A minibinder for an HD domain-containing protein

The starting design was a helical minibinder of 72 residues, lying with its second helix against an HD domain-containing protein from a Planctomycetota bacterium. All structures were computed, and each substitution's effect was inferred from the predicted interface, not measured.

Target sequence: MESNQQNPQANEMANELAIELATELALNFHRGQRDADGDPYILHLMRVMLKCHSTSAKQAGLLHDILEDTSATEDDLIQAGICPNVTQSVKRLTRFAHIDYADYILALAEDPIAKEVKIADLEDNYAIGRVKYRSEHRLEDARRLERYILSHRFLSGHLQRTEYIEAMRLVGLA

Starting binder: SAEEAARKSLKALEDSYEAGDSKDNLLAAAFLTKVVLRKAKRKAEKDGDGKLAELVKEYEKRYDKYFKKINQ

Structure prediction before any mutation:
């Protein structure tokens, strides 16, 4: 019998089960959470996952805020059976309170899985057709959008590292 | 529970469709509902739970109806 690495049907089922596991974790830990538009937070995670291509990136996409925004710990991911490379990428996607946003993006860019997830995350956060306009927050939202655009261009290879650092510094001063 | 998660997810999908939600949200909700239904189906098989198995079949029919509508 072929190993599970050589059996396409067994590999496909294993991939589906891995994504199902990550989905259940996200549902449990993000229960009751809503995004800024009032939608269940799980929908953001699902949209991010759907933009990712590899099974590892899809799992990391579902879990990318779980350490940051919930009571979940790294041990919870390990005990649930999330594999080490996905767990490590989720850690790299987690921004701790005192970390400068540009430094956070620069660091995660070294991990191909985290980079793919963050690109998808940024795309979801500024989807014009879905994001609601908030007049009382317009300047704050515009500055936030500038950071997202610059970070997306850097991660996608359309803005060099030194240019990104300077551009983000200027957004921080404004 | 598996039954409750499946029922709530399907209801949310149906309500989102009837409210005219964006296609991105509808596809995300549909994928979530599919995953939750698949898990409930596996649980019914593992536990020999005939009542859950019947409910999942009903939920799958409702899901298929809305999935077709979303992709029209």
């Amino acid at each position: 019998m072929e190993s599970n690495q050589q059996n396409p049907q067994a590999n496909e089922m294993a991939n589906e089960l891995a994504i199902e596991l990550a989905t259940e974790l996200a549902l449990n830990f993000h229960r009751g959470q809503r995004d800024a538009d009032g939608d269940p937070y799980i929908l953001h995670l699902m949209r991010v996952m759907l933009k990712c291509h590899s099974t590892s990136a899809k799992q990391a996409g579902l879990l990318h805020d779980i350490l940051e925004d919930t009571s979940a710990t790294e041990d919870d991911l390990i005990q649930a059976g999330i594999c080490p490379n996905v767990t490590q990428s989720v850690k790299r996607l987690t921004r701790f309170a005192h970390i400068d946003y540009a430094d956070y993006i620069l660091a995660l860019a070294e991990d191909p899985i985290a980079k793919e997830v963050k690109i998808a995350d940024l795309e979801d956060n500024y989807a014009i057709g879905r994001v609601k306009y908030r007049s009382e927050h317009r300047l704050e939202d515009a500055r936030r959008l500038e950071r997202y655009i610059l970070s997306h261009r850097f991660l996608s290879g359309h803005l060099q590292r030194t240019e990104y650092i300077e551009a983000m510094r200027l957004v921080g001063l404004a | 529970s598996a039954e409750e998660a499946a029922r709530k997810s399907l209801k949310a999908l149906e309500d989102s469709y009837e409210a005219g939600d964006s296609k991105d949200n509808l596809l995300a909700a549909a994928f979530l509902t599919k995953v939750v239904l698949r898990k409930a189906k596996r649980k019914a098989e593992k536990d020999g739970d005939g009542k859950l198995a019947e409910l999942v079949k009903e939920y799958e029919k409702r899901y298929d109806k809305y999935f077709k509508k979303i992709n029209q």

The binder's Ala28, Phe31 and Leu32 met a hydrophobic patch around target Met46, and its Val35 rested against target Glu20 and Thr23. On one side, binder Asn25 hydrogen-bonded to target Arg47. On the other, binder Lys39 and Arg42 formed salt bridges with target Glu24 and Glu20, respectively.

The first round put isoleucine in place of Val35, which in terms of predicted binding was an improvement and was kept. Both side chains lay against target Glu20 and Thr23, so isoleucine's extra carbon may have filled that space better. Nearby, binder Phe31 lost contact with target Ile19.

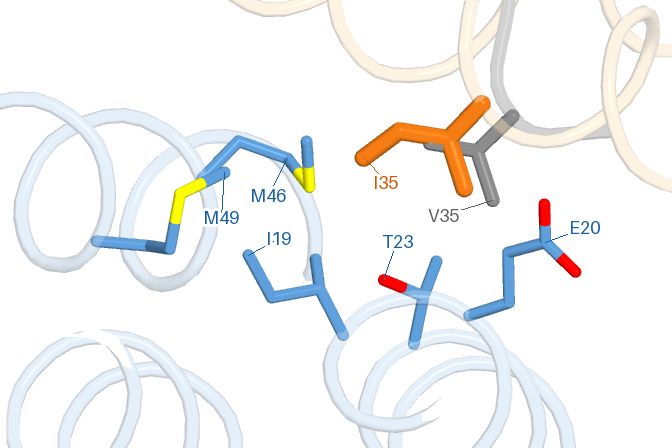
Isoleucine (orange) in place of Val35 (gray), with target Ile19, Glu20, Thr23, Met46 and Met49 in blue. The close-ups each come from a single predicted structure, whose polar contacts are dashed; the text goes by what most predictions agree on, which may be fewer bonds.

Arginine in place of Ser22, in round two, likely made a tighter binder and was carried forward. Serine had only grazed target Arg130 from this loop. Arginine lay against it and hydrogen-bonded to the backbone of target Gly129, while binder Asp24 and Asn25 gained contacts with target Arg47 and Arg130, respectively. These gains apparently outweighed the cost of bringing positive charges together.

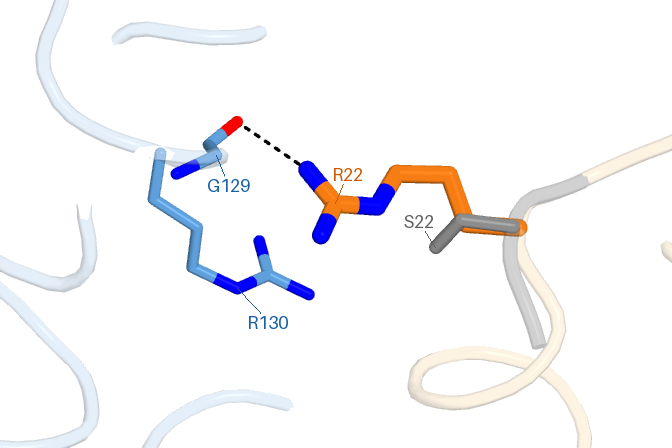
Arginine in place of Ser22, with target Gly129 and Arg130.

Round three combined leucine in place of Val36, glutamate in place of Lys61 and serine in place of Gln72. Checked in silico, the set looked like an upgrade, and all three stayed. Leucine settled against target Leu27, which valine had scarcely reached, whereas positions 61 and 72 had no lasting target contact before or after. The added hydrophobic contact is a plausible cause, but was never tested alone.

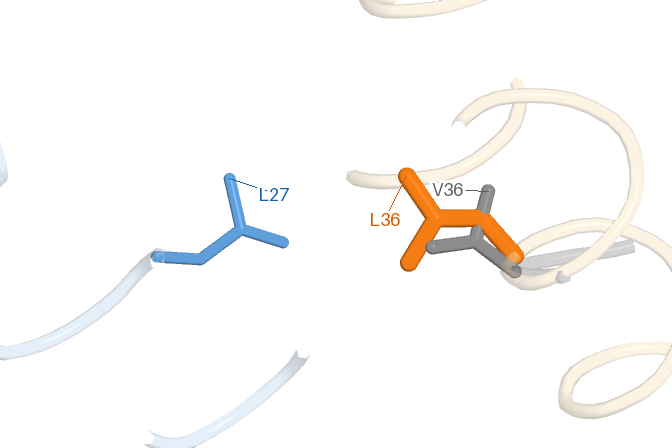
Leucine in place of Val36, with target Leu27.

In round four, with glutamate in place of the binder's own Leu27, the complex was predicted to hold about as tightly as the best design so far. Either side chain merely brushed target Leu50, suggesting little to gain or lose. Leucine remained.

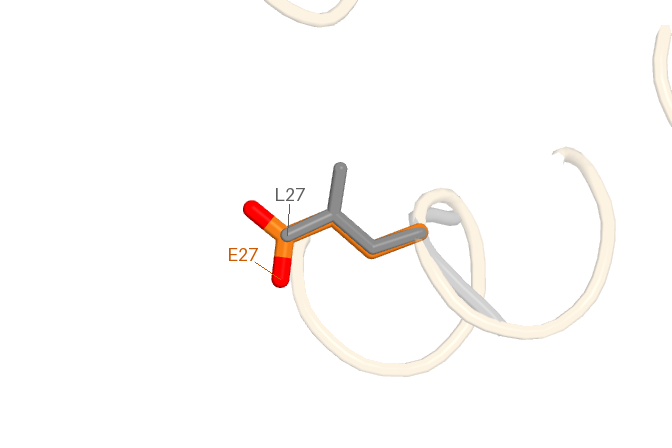
Glutamate in place of binder Leu27, with no target residue near enough to draw.

Round five put valine back in place of Ile35, and the modelled grip was looser than before. Valine still touched target Glu20 and Thr23, but binder Arg22 lost its hydrogen bond to target Gly129 and its packing against Arg130. The outcome agreed with the first round, and isoleucine stayed.

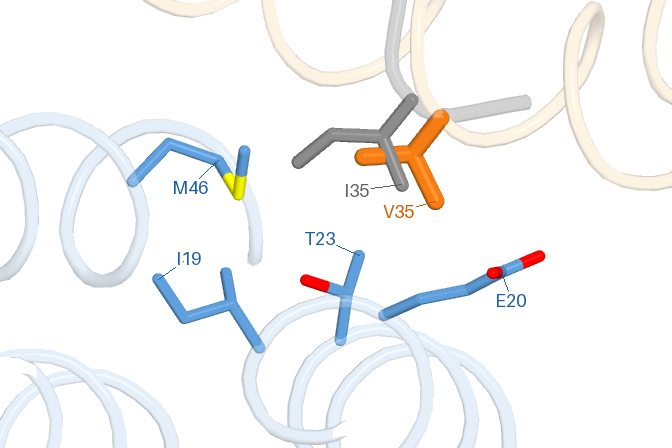
Valine in place of Ile35, with target Ile19, Glu20, Thr23 and Met46.

Round six tried tyrosine in place of Ala28, a large step backward in predicted binding. Alanine had nestled against target Leu43, whereas the variant could not be placed on the target with confidence. An aromatic ring probably needed more room than the site offered, and alanine was retained.

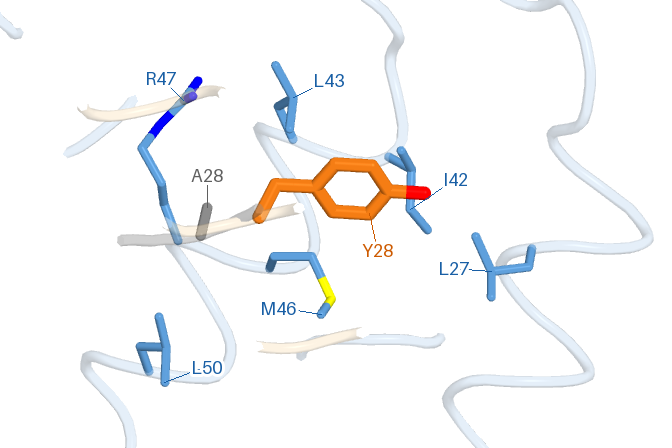
Tyrosine in place of Ala28, with target residues including Leu43, Met46 and Arg47.

Alanine in place of Phe31, in round seven, was predicted to tighten binding and became part of the best design so far. Phenylalanine had touched target Met46, Met49 and Leu50, while alanine reached only Leu50. The contacts alone do not explain the gain, though removing the ring may have let the helix sit more comfortably.

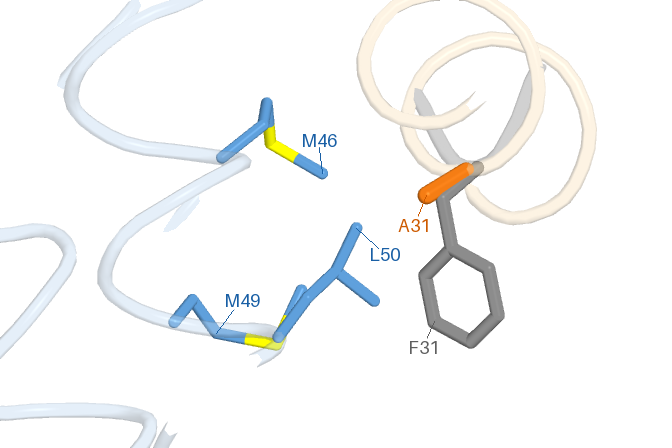
Alanine in place of Phe31, with target Met46, Met49 and Leu50.

Round eight brought glutamine in place of Arg22, leucine in place of Ala28 and valine in place of Leu32. In silico this looked like a severe downgrade, and it was dropped. The old residues had engaged target Gly129, Arg130, Leu43, Ile42 and Met46, but no reliable arrangement emerged for the variant. Crowding at position 28 would echo round six, although any of the substitutions could have contributed.

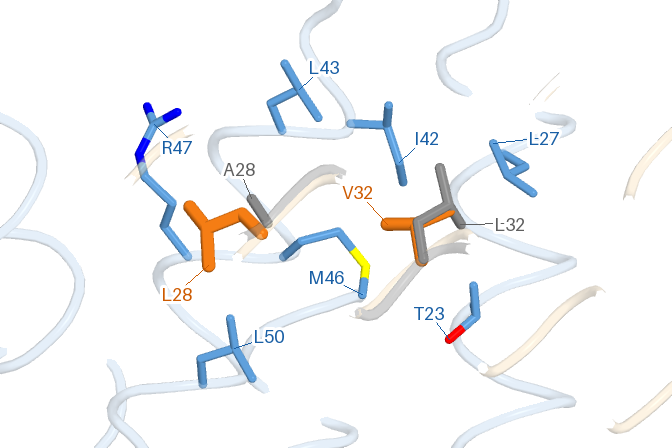
Leucine in place of Ala28 and valine in place of Leu32, laid onto the earlier design's pose, with target residues including Ile42, Leu43 and Met46.

With methionine in place of binder Leu27, the round nine complex was expected to hold about as tightly as the best design so far. Methionine skimmed target Leu50 just as leucine had, and was not adopted.

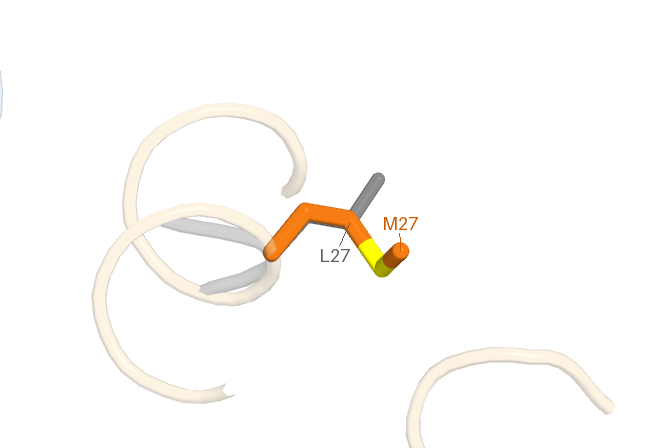
Methionine in place of binder Leu27, with no target residue near enough to draw.

Round ten put alanine in place of Asp24, leaving the predicted grip neither clearly tighter nor looser. Aspartate had leaned on target Arg47 and formed a salt bridge with target Arg130. Alanine lost the bridge and hardly reached Arg47. Charged groups give up favorable contact with water to pair, so this bridge may have been worth little overall. Aspartate stayed.

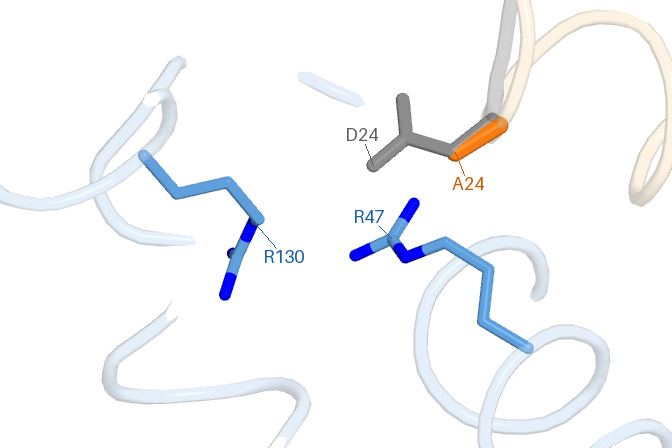
Alanine in place of Asp24, with target Arg47 and Arg130.

Round eleven combined glutamine in place of Arg22, phenylalanine in place of Leu32 and asparagine in place of Arg42. For computed binding this was a major setback, and none was kept. Glutamine preserved the bond to target Gly129 but not the packing against Arg130. Phenylalanine added target Thr23 and Leu27 to leucine's partners, Ile42 and Met46. Asparagine lost arginine's contact with target Leu17 and its salt bridge to Glu20. Either the losses or the ring's bulk could have been responsible.

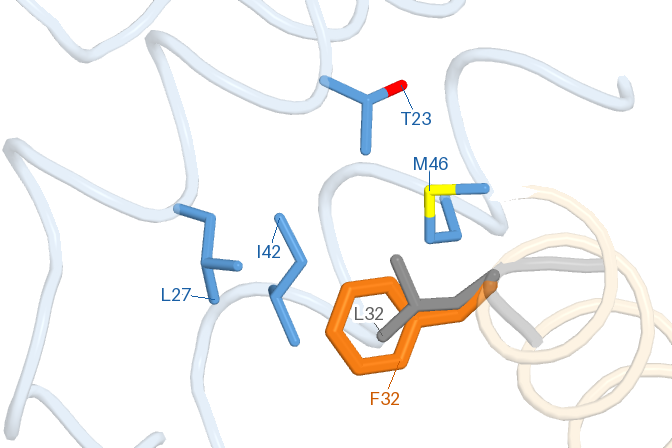
Phenylalanine in place of Leu32, with target Thr23, Leu27, Ile42 and Met46.

Glutamate in place of Ala31, in round twelve, was predicted to make the binder neither tighter nor looser, so alanine remained. Glutamate reached target Met46 as well as Leu50. The site thus seemed to accept a longer, flexible side chain more readily than phenylalanine's rigid ring.

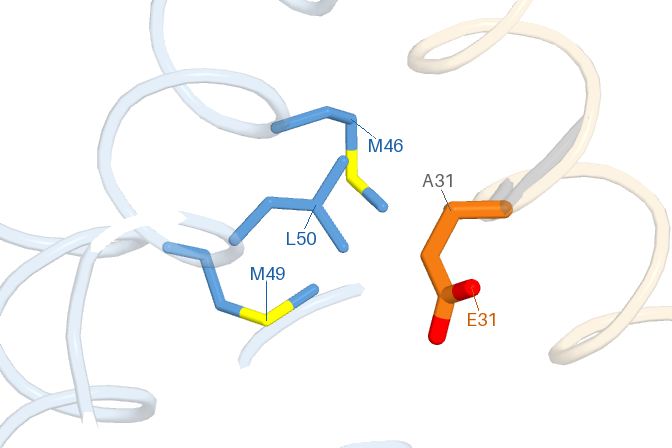
Glutamate in place of Ala31, with target Met46, Met49 and Leu50.

Round thirteen checked isoleucine in place of Arg42 in silico, and it looked like a downgrade. Arginine had rested on target Leu17 and paired with Glu20, but the shorter, uncharged isoleucine found no steady partner. Binder Arg38 gained contact with target Glu20, apparently without compensating, and Arg42 stayed.

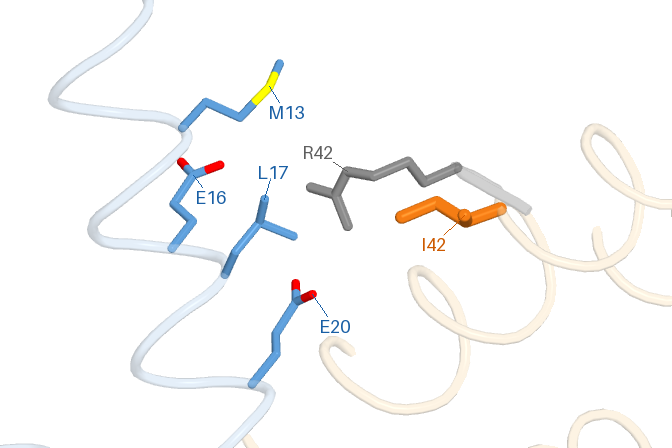
Isoleucine in place of Arg42, with target Met13, Glu16, Leu17 and Glu20.

Round fourteen put glutamate in place of Asp24, tyrosine in place of binder Leu27 and glycine in place of Leu32. The complex was predicted to hold far less tightly than the best design so far, and the set was discarded. Glutamate kept aspartate's contacts and tyrosine only grazed target Leu50, but glycine lost target Ile42 and scarcely met Met46. Glycine also tends to destabilize helices, making it the likeliest, though unproven, cause.

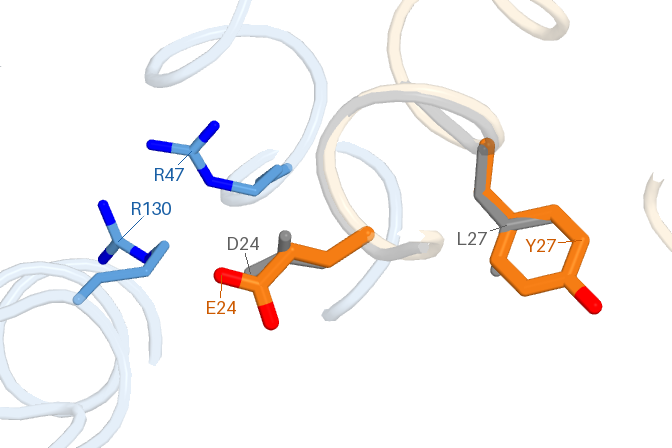
Glutamate in place of Asp24 and tyrosine in place of binder Leu27, with target Arg47 and Arg130.

Round fifteen tried serine in place of Arg22, phenylalanine in place of Ala31 and arginine in place of Tyr66. The modelled grip was looser, and nothing carried forward. Serine lost the bond to target Gly129, phenylalanine regained target Met46 and Met49, and position 66 had no steady target contact either way. Undoing two earlier gains plausibly accounted for the decline.

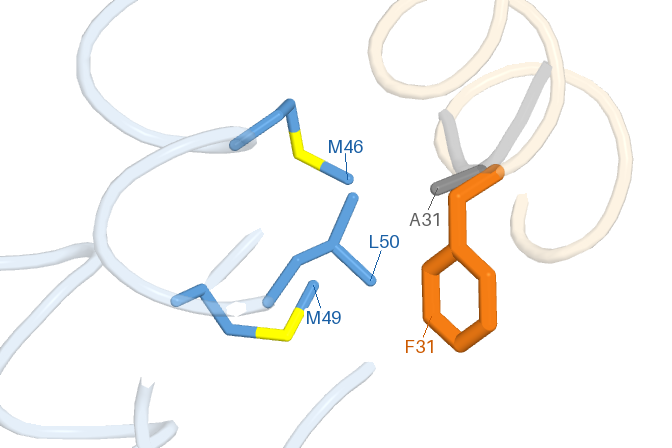
Phenylalanine in place of Ala31, with target Met46, Met49 and Leu50.

Round sixteen put aspartate in place of Arg42, a step backward in predicted binding that was not kept. Contact with target Leu17 disappeared, and the salt bridge to target Glu20 gave way to neighboring negative charges. As with isoleucine, losing arginine's reach and positive charge probably mattered.

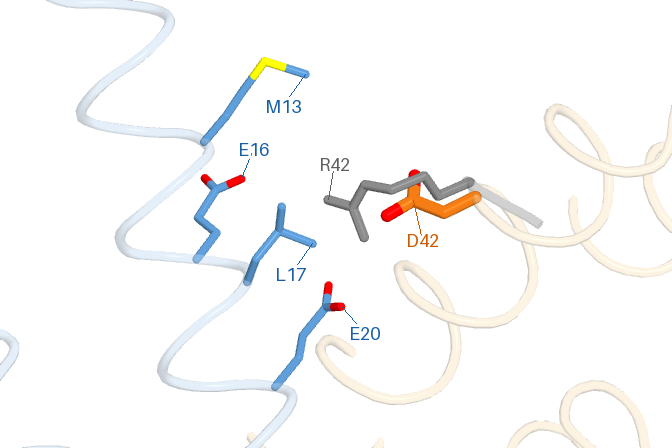
Aspartate in place of Arg42, with target Met13, Glu16, Leu17 and Glu20.

The best design overall came from round seven and carried Arg22, Ala31, Ile35, Leu36, Glu61 and Ser72. Its interface was modelled with confidence, and its predicted binding was far better than the starting design's.

Final binder: SAEEAARKSLKALEDSYEAGDRKDNLLAAAALTKILLRKAKRKAEKDGDGKLAELVKEYEERYDKYFKKINS

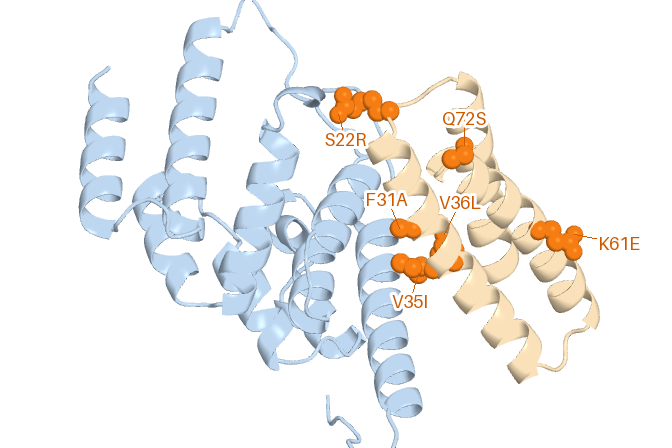
The final complex, with the target in pale blue, the binder in pale orange and side chains that differ from the start as orange spheres.

Against this target, the predictions favor a helix with a closely fitted hydrophobic face. On the binder, that means small alanines at 28 and 31 facing target Leu43 and Leu50, leucine at 32 against target Ile42 and Met46, isoleucine at 35 against target Glu20 and Thr23, and leucine at 36 against target Leu27. The evidence for 32 and 36 comes only from combined substitutions.

They also favor polar anchors at both ends. Binder Arg22 reaches target Gly129 and Arg130, while binder Asn25 hydrogen-bonds to target Asp39, Arg47 and Arg130. At the far end, the binder's positive Arg38, Lys39 and Arg42 pair with target Glu16, Glu24 and Glu20. Of these anchors, only 22 and 42 were varied. Binder positions 24 and 27 appear tolerant. The predictions argue against bulk at 28, phenylalanine at 31, valine at 35, giving up arginine at 22 or 42 and, less certainly, replacing leucine at 32.